The target is a bacterial uridine/cytidine kinase: MPLLIGIAGGSASGKTTLAHGLVHELGPERVLWLLQDSYYRELGGLTLEQRALHNFDHPDAFETPLLCRHLDELLAGGEVVVPEYDYTTHLRKHTGVRCQAREFILLDGILVLHEPELRARMGLKVYMDSEPRICLQRRIDRDTVYRARTEEEVIRQFTTQVEPMYRQYVEPSKQYADIVIADGTTKEKAVQDVLRRLSQ

The starting binder is a nanobody, numbered sequentially along its chain: QVQLQESGGGLVQAGGSLRLSCAASGTISSIGISGWYRQAPGKQREWVAGIDYRGDIDYADFVKGRFTISRDNAKNTVFLQMNSLKPEDTAVYYCNRQVAGLTLDDSPWGKGTQVTVSS

Predicted starting complex, target first:
């Protein structure tokens, strides 16, 4: 029976590094990597401007019932078509990715531990704990280079959307974790801590 | 189908710098993670750095601030700026585009570019 591992934490918390380390150690062919962000609700009834202002860090941004149905099918050893979401247009594409169940399913997302229906399906719950100020600086450094956004725009989005949603929904979900990876933990140690827990 | 091609490798003296590029061709899913890996002779492939679709970046512990990953969305190109290079950085460097819903093995890989750091 496949094992579902949830990995949560703030944006830029090290979730990607942990996920890559786990894939390497568990076996690149044995692990299915899913992203909560693939399951953003369809926004086709909104203009591009309206979609760009939408709060993607709020729990209501996700089509959680669909994700739960897909997880049930995968945990039963089946196959699903995972939605493709175009992050630049904020629309769901008409195509998807056919994915088959594997021994391990990593579900990666800032809010995967917030949702009780998602938690109920998890065999292991991991929270990456990081300083919000470090996350903001990373966003400034990257969004001003990659997305043609001003520093002021990046800070405004963080203070009005990202940080409030982090404090209200993401940070409290730490209470549900089986493993909390403290800020400053080496990636090697974090991977080993998770692997040790999986072997018990 | 996405095809990836690395460039920018070469021979450099310890303390020097190189900039690797990973150009992508074909249709690229906007949901995914671009990464750099390396493999030295006789060693396992190891992750170096990643940048996801949101622009969130992470590095392996051994990087210690010497490398910077970046992306040019208009050119579908991901870069790895490597500074303060050490002989232990000698390896073939690969880029990868992890696609949500695929395994790492099934996701696109480049063919690699050699980086050699002499003492």
């Amino acid at each position: 029976m496949p094992l579902l591992i949830g990995i949560a934490g703030g944006s830029a918390s090290g979730k990607t590094t942990l996920a890559h380390g786990l894939v390497h150690e568990l076996g690149p062919e044995r692990v299915l990597w899913l992203l909560q962000d693939s399951y953003y609700r369809e926004l086709g009834g909104l203009t591009l401007e309206q979609r760009a202002l939408h709060n993607f860090d709020h729990p209501d941004a996700f089509e959680t019932p669909l994700l739960c149905r897909h997880l049930d099918e995968l945990l039963a050893g089946g196959e699903v078509v995972v939605p493709e979401y175009d992050y630049t247009t904020h629309l769901r594409k008409h195509t998807g990715v056919r994915c088959q169940a594997r021994e391990f399913i990593l579900l990666d997302g800032i809010l995967v531990l917030h949702e009780p229906e998602l938690r109920a399906r998890m065999g292991l719950k991991v929270y990456m704990d990081s300083e919000p100020r470090i996350c903001l600086q990373r966003r400034i450094d990257r969004d001003t280079v990659y997305r043609a956004r001003t520093e002021e725009e990046v800070i405004r989005q963080f203070t009005t959307q990202v940080e409030p949603m982090y404090r209200q929904y993401v940070e409290p979900s730490k209470q549900y974790a089986d493993i909390v990876i403290a800020d400053g933990t080496t990636k090697e140690k974090a991977v080993q801590d998770v692997l040790r827990r999986l072997s018990q | 189908q996405v095809q990836l091609q690395e460039s920018g490798g070469g021979l450099v003296q310890a303390g020097g710098s190189l900039r690797l590029s990973c150009a992508a061709s074909g249709t690229i899913s906007s949901i995914g993670i671009s990464g750099w890996y390396r493999q030295a002779p006789g060693k396992q492939r190891e992750w170096v750095a990643g940048i996801d679709y949101r622009g969130d970046i992470d590095y392996a512990d051994f990087v210690k601030g010497r490398f910077t990953i970046s992306r040019d969305n208009a050119k579908n190109t991901v870069f790895l700026q490597m500074n303060s290079l050490k002989p232990e950085d000698t390896a073939v460097y690969y880029c990868n585009r992890q696609v949500a819903g695929l395994t790492l093995d099934d996701s696109p890989w480049g063919k690699g570019t050699q980086v050699t750091v002499s003492s």

All structures and binding changes here are computed predictions, not laboratory measurements.

Binder Q98, in CDR3, lies against target W33. What does Q98H do?

The edit is computed to be favorable and becomes the baseline. H98 keeps the W33 contact, and its flat ring may suit the indole better than a flexible amide does. Binder S29 also gains hydrogen bonds to target D86 and Y87.

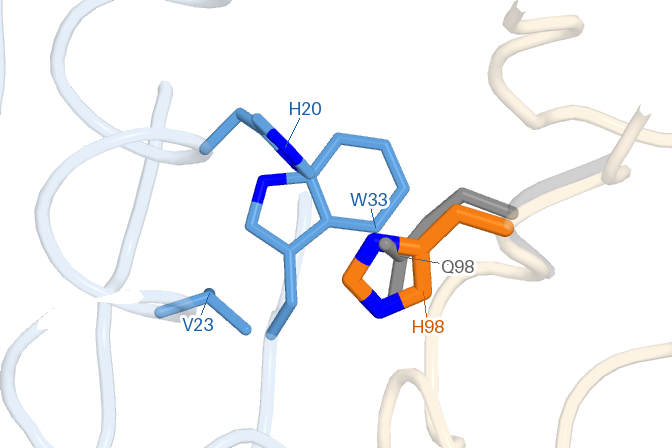
Q98H near target H20, V23 and W33, with the old side chain gray, the new one orange and target residues blue. In every panel, a dashed line is a polar contact in that particular model; the discussion ignores those that don't recur across predictions.

Binder D56, in CDR2, hydrogen-bonds to target S11 and A12 and forms a salt bridge with R142. Binder L104, in CDR3, touches target V23 and P28. How does D56L with L104M fare?

This mutant comes out behind in the prediction. L56 rests against target S11 and R139 without the polar bonds, while M104 trades P28 for W33. Either loss could be responsible.

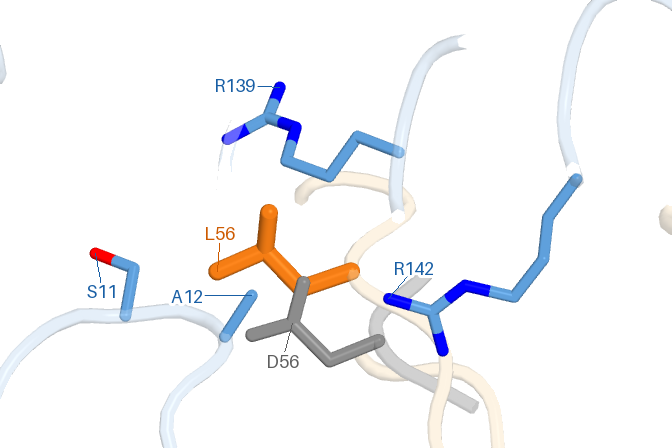
D56L near target S11, A12, R139 and R142.

Binder G101, in CDR3, pairs its backbone with that of target W33. What follows from G101F?

The prediction puts it behind the baseline. The backbone bond survives, but binder I31 and A100 lose target L35, and L104 loses target V23. The ring probably unsettles the loop's fit.

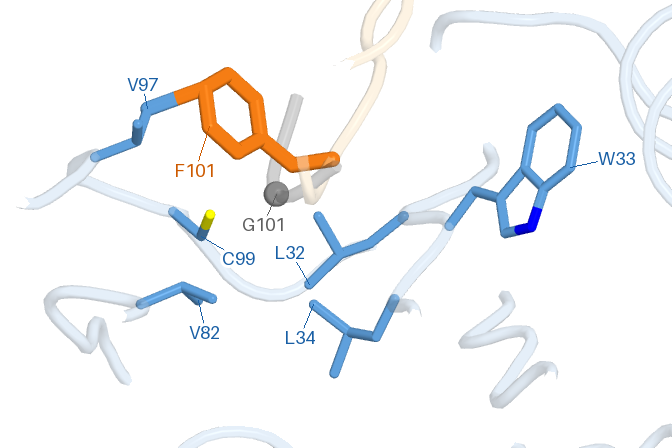
G101F near target L32, W33, L34, V82, V97 and C99.

In CDR2, binder Y53 hydrogen-bonds to target D37 and touches Y87, while D58 bonds to target T17 and K187. What about Y53R with D58E?

The pair is computed to be unfavorable. R53 bonds to the backbone of D37 and exchanges Y87 for Y85. E58 reaches the target backbone from G14 to T17 but loses the K187 salt bridge. The new bonds apparently do not repay the losses.

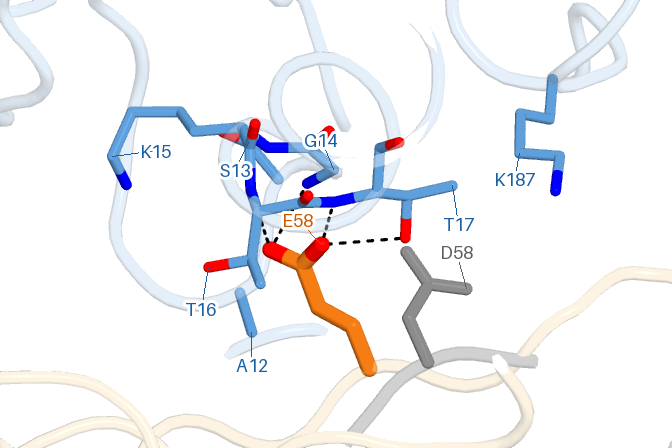
D58E near target residues A12 to T17 and K187.

Binder G32, in CDR1, only grazes target W33. What if G32A accompanies D58E, at the position bonded to target T17 and K187?

The prediction is essentially unchanged, so the baseline stays. A32 makes no lasting contact, and E58 holds T17 without K187. That salt bridge seems dispensable, which casts suspicion on Y53R in the previous mutant.

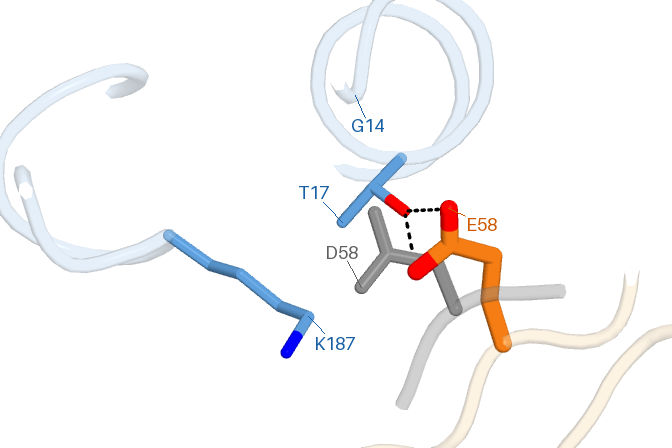
D58E near target G14, T17 and K187.

Binder S30, in CDR1, hydrogen-bonds to target E84 and K93, and D56 engages target S11, A12 and R142. How do S30F and D56W compare?

They come out level with the baseline and are not kept. F30 spreads over target E84, Y85, D86 and K93. W56 bonds to the S11 backbone and lies against A12, R138, R139 and R142. Broad aromatic contact may offset the lost polar bonds.

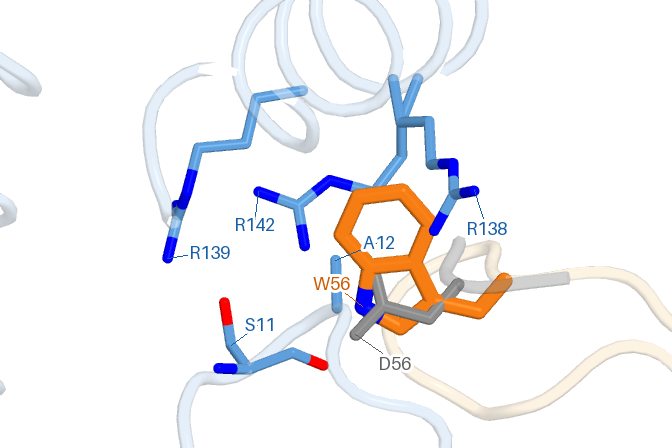
D56W near target S11, A12, R138, R139 and R142.

Binder S29, in CDR1, hydrogen-bonds to target D86, K93 and the Y87 backbone. What is the effect of S29E?

The computed effect is neutral, and the baseline stands. The glutamate merely brushes this target loop, suggesting that the serine's bonds contribute little.

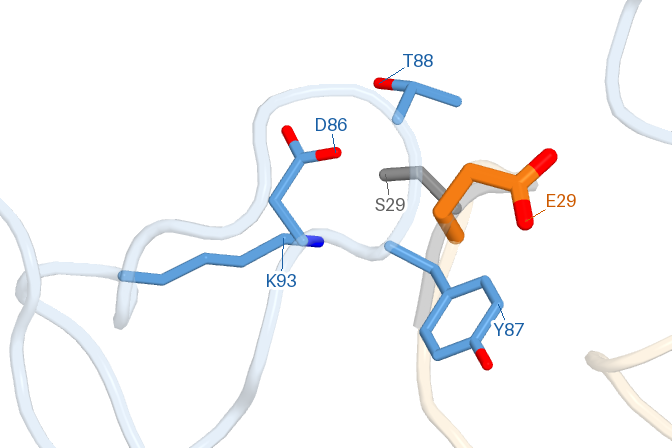
S29E near target D86, Y87, T88 and K93.

Binder R54, in CDR2, forms a salt bridge with target D37 and a hydrogen bond with Y40. Binder A100, in CDR3, sits against target W33 and L35. What happens with R54Y and A100L?

The mutant falls far behind in the prediction. It has no reliable modelled placement, so new contacts cannot be read. Losing the charge pair or crowding position 100 could each explain this.

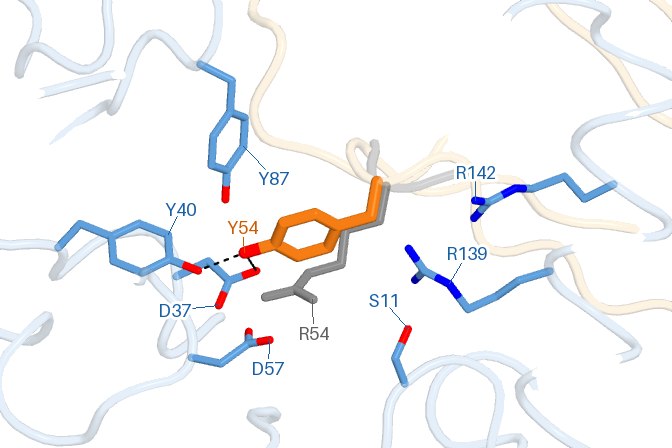
R54Y near target S11, D37, Y40, D57, Y87, R139 and R142.

What does A100W do alone, replacing the methyl group beside target W33 and L35?

It is computed to be strongly unfavorable. W100 touches both residues, but binder I31 loses target L35, and L104 loses its backbone bond to target P28. The site seems to have room only for a small side chain.

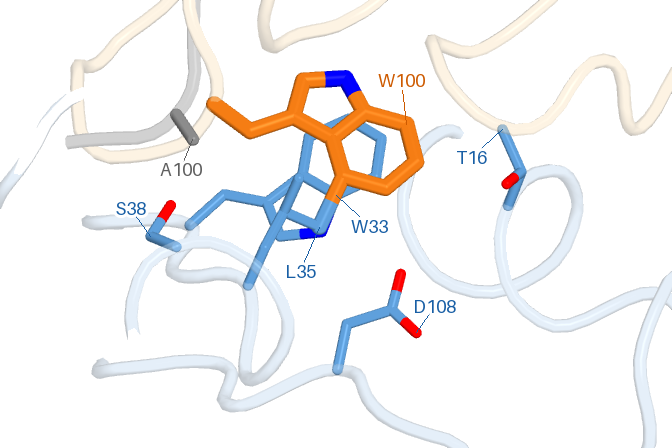
A100W near target T16, W33, L35, S38 and D108.

Binder Y53 contacts target D37 and Y87, and D58 contacts target T17 and K187. Where does Y53M with D58Q land?

It lands behind the baseline in the prediction. M53 touches L35 and Y87 but gives up D37, while Q58 retains only T17. Since losing K187 was tolerated earlier, the missing D37 hydrogen bond is the likelier cause.

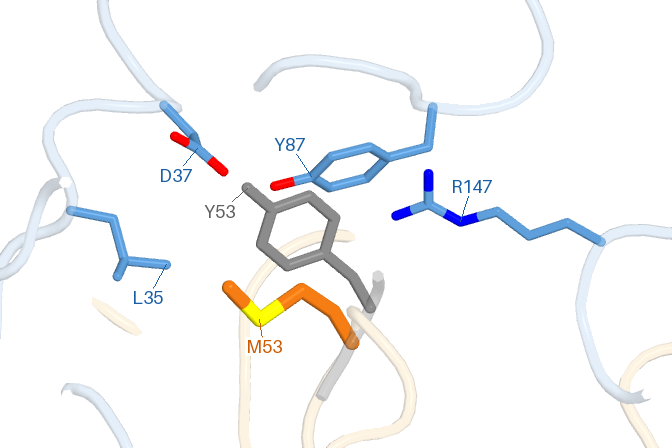
Y53M near target L35, D37, Y87 and R147.

Binder G55, in CDR2, makes only glancing contact with target R142. What comes of G55A?

The prediction hardly moves, and the edit is left out. The methyl settles against R142, but binder S29 and S30 lose hydrogen bonds, so small gains and losses may cancel.

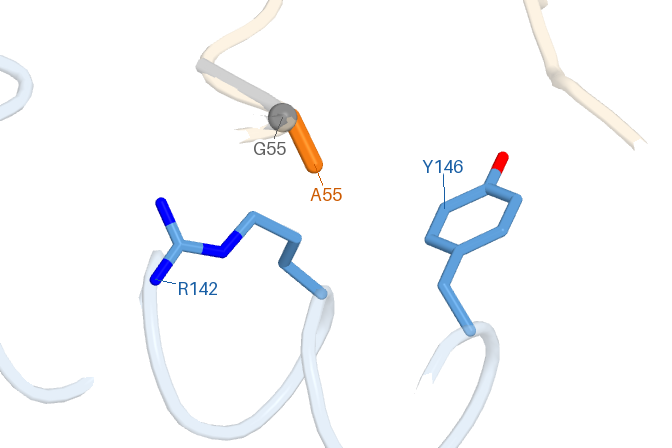
G55A near target R142 and Y146.

Binder G55 skims target R142, while D56 pairs with its charge and bonds to S11 and A12. How does G55K with D56K fare?

This pair is computed to be very unfavorable. K55 scarcely meets R142, and K56 keeps only S11. Because the tryptophan mutant tolerated losing the salt bridge, added positive charge beside the target's arginines is a plausible culprit.

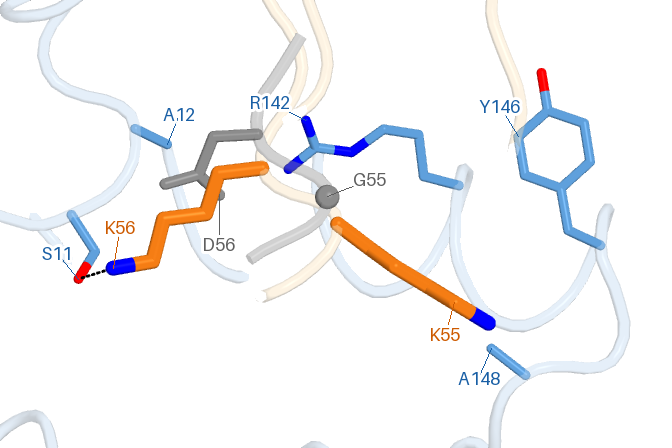
D56K and G55K near target S11, A12, R142, Y146 and A148.

Binder I31, in CDR1, touches target L35, D37 and Y85, and H98 touches target W33. What do I31Y and H98L bring?

The mutant ties with the baseline in the prediction and is not adopted. Y31 adds target S38, E84 and a bond to the D37 backbone, while L98 adds target H20. The contacts do not explain why a wider footprint brings no gain.

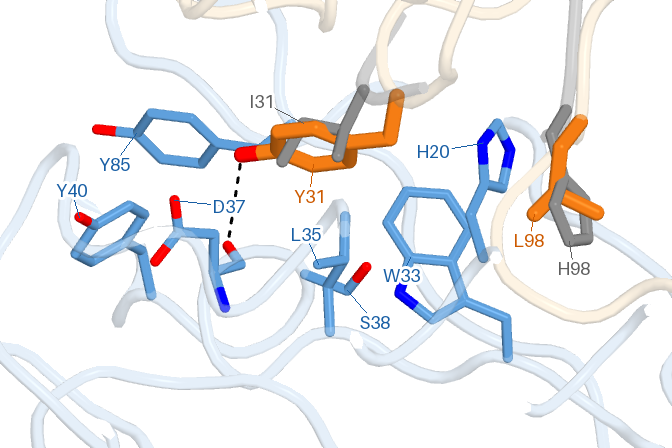
I31Y and H98L near target H20, W33, L35, D37, S38, Y40 and Y85.

Binder A100 meets target W33 and L35, and G101 bonds to the W33 backbone. What results from A100L with G101Y?

The mutant comes out far behind in the prediction, with no dependable binding arrangement. Crowding against the target strand is a reasonable inference, as enlarging either position alone was also unfavorable.

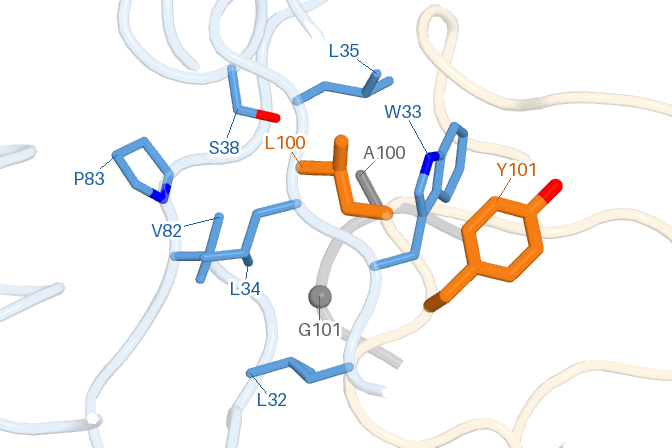
G101Y and A100L laid onto the baseline's pose, near target L32, W33, L34, L35, S38, V82 and P83.

Binder Y53 bonds to target D37 and touches Y87. Binder D105, in CDR3, touches target P28 and sits near the like-charged E29. How do Y53H and D105N perform?

Together they come out ahead in the prediction and form the new baseline. H53 preserves the D37 hydrogen bond without touching Y87, and N105 hydrogen-bonds to target E29. Replacing repulsion with a bond probably helps, though neither edit is tested alone.

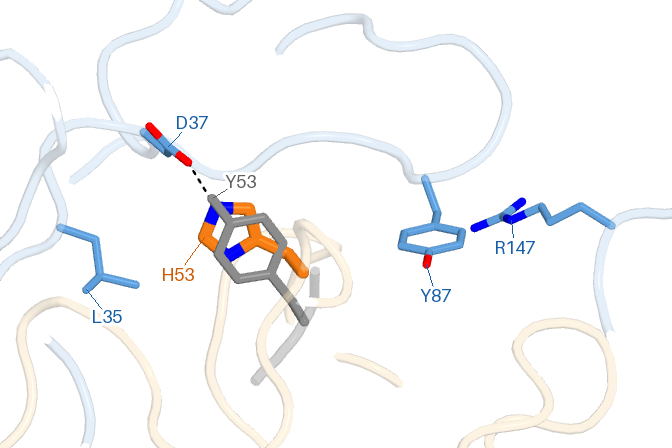
Y53H near target L35, D37, Y87 and R147.

In CDR3, binder V99 rests on target V97, and L104 on target V23. What about V99M with L104V?

The combination is computed to be unfavorable. M99 only skims target E84 and V97, while V104 keeps V23 and adds W33. Looser nonpolar contact at 99 may be the cost, although both mutants that replace L104 fall behind.

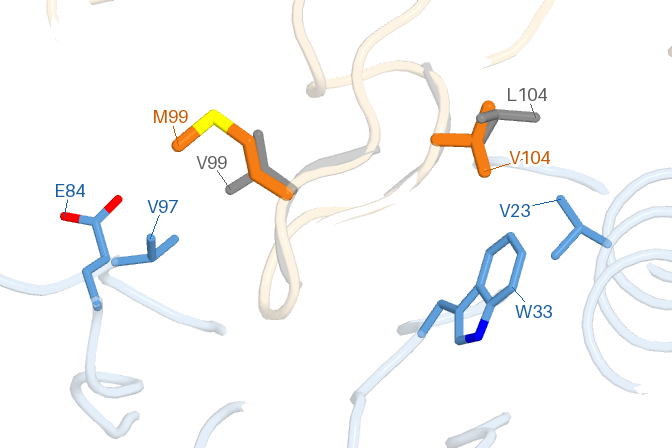
L104V and V99M near target V23, W33, E84 and V97.

Binder Y59, in CDR2, is in marginal contact with target T17. Binder H98 now touches target W33 and bonds to its backbone. What do Y59T and H98V do?

The prediction puts this mutant ahead, and both edits are kept. T59 remains peripheral, and V98 touches W33 without the hydrogen bond. Binder L102 and L104 gain backbone bonds to target W33 and P28 respectively, and T103 meets target V31. Valine may help CDR3 settle along the strand, but its share cannot be separated from that of Y59T.

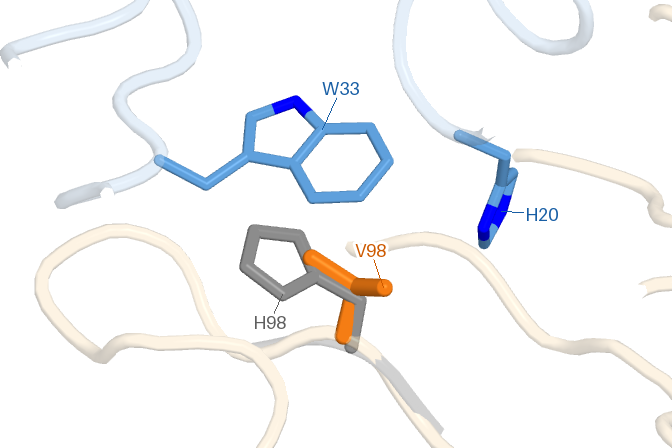
H98V near target H20 and W33.

This mutant is the best overall. It differs from the start by Y53H, Y59T, Q98V and D105N, and comes out far ahead of it in the prediction, with a confidently modelled interface: QVQLQESGGGLVQAGGSLRLSCAASGTISSIGISGWYRQAPGKQREWVAGIDHRGDIDTADFVKGRFTISRDNAKNTVFLQMNSLKPEDTAVYYCNRVVAGLTLNDSPWGKGTQVTVSS

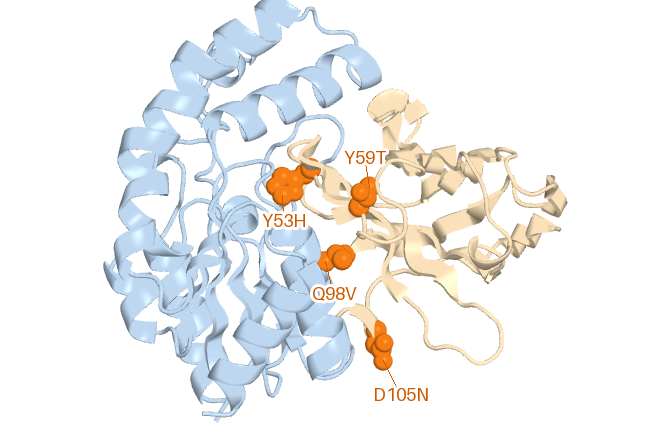
The final complex, with the target pale blue, the binder pale orange and side chains that differ from the start as orange spheres.

The predictions favor a CDR3 lying close along the target's W33 strand, held by backbone bonds from binder G101 and L102. They favor small residues at 100 and 101, valine at 98 and 99, and leucine at 104 against target V23 and P28. A neutral hydrogen-bonding residue at 105 appears to suit target E29.

In CDR2, they favor a ring at 53 that can hydrogen-bond to target D37, and arginine at 54 paired with target D37 and D57. Aspartate at 56 suits target S11 and R142, and a polar side chain at 58 holds target T17, although these CDR2 preferences rest on paired edits. Framework Y37 and W47 hold target H20 in the final model, but were never varied. CDR1 seems more tolerant.

The main things to avoid, by these predictions, are bulk at binder 100 and 101, lysines together at 55 and 56, and giving up the polar bonds to target D37.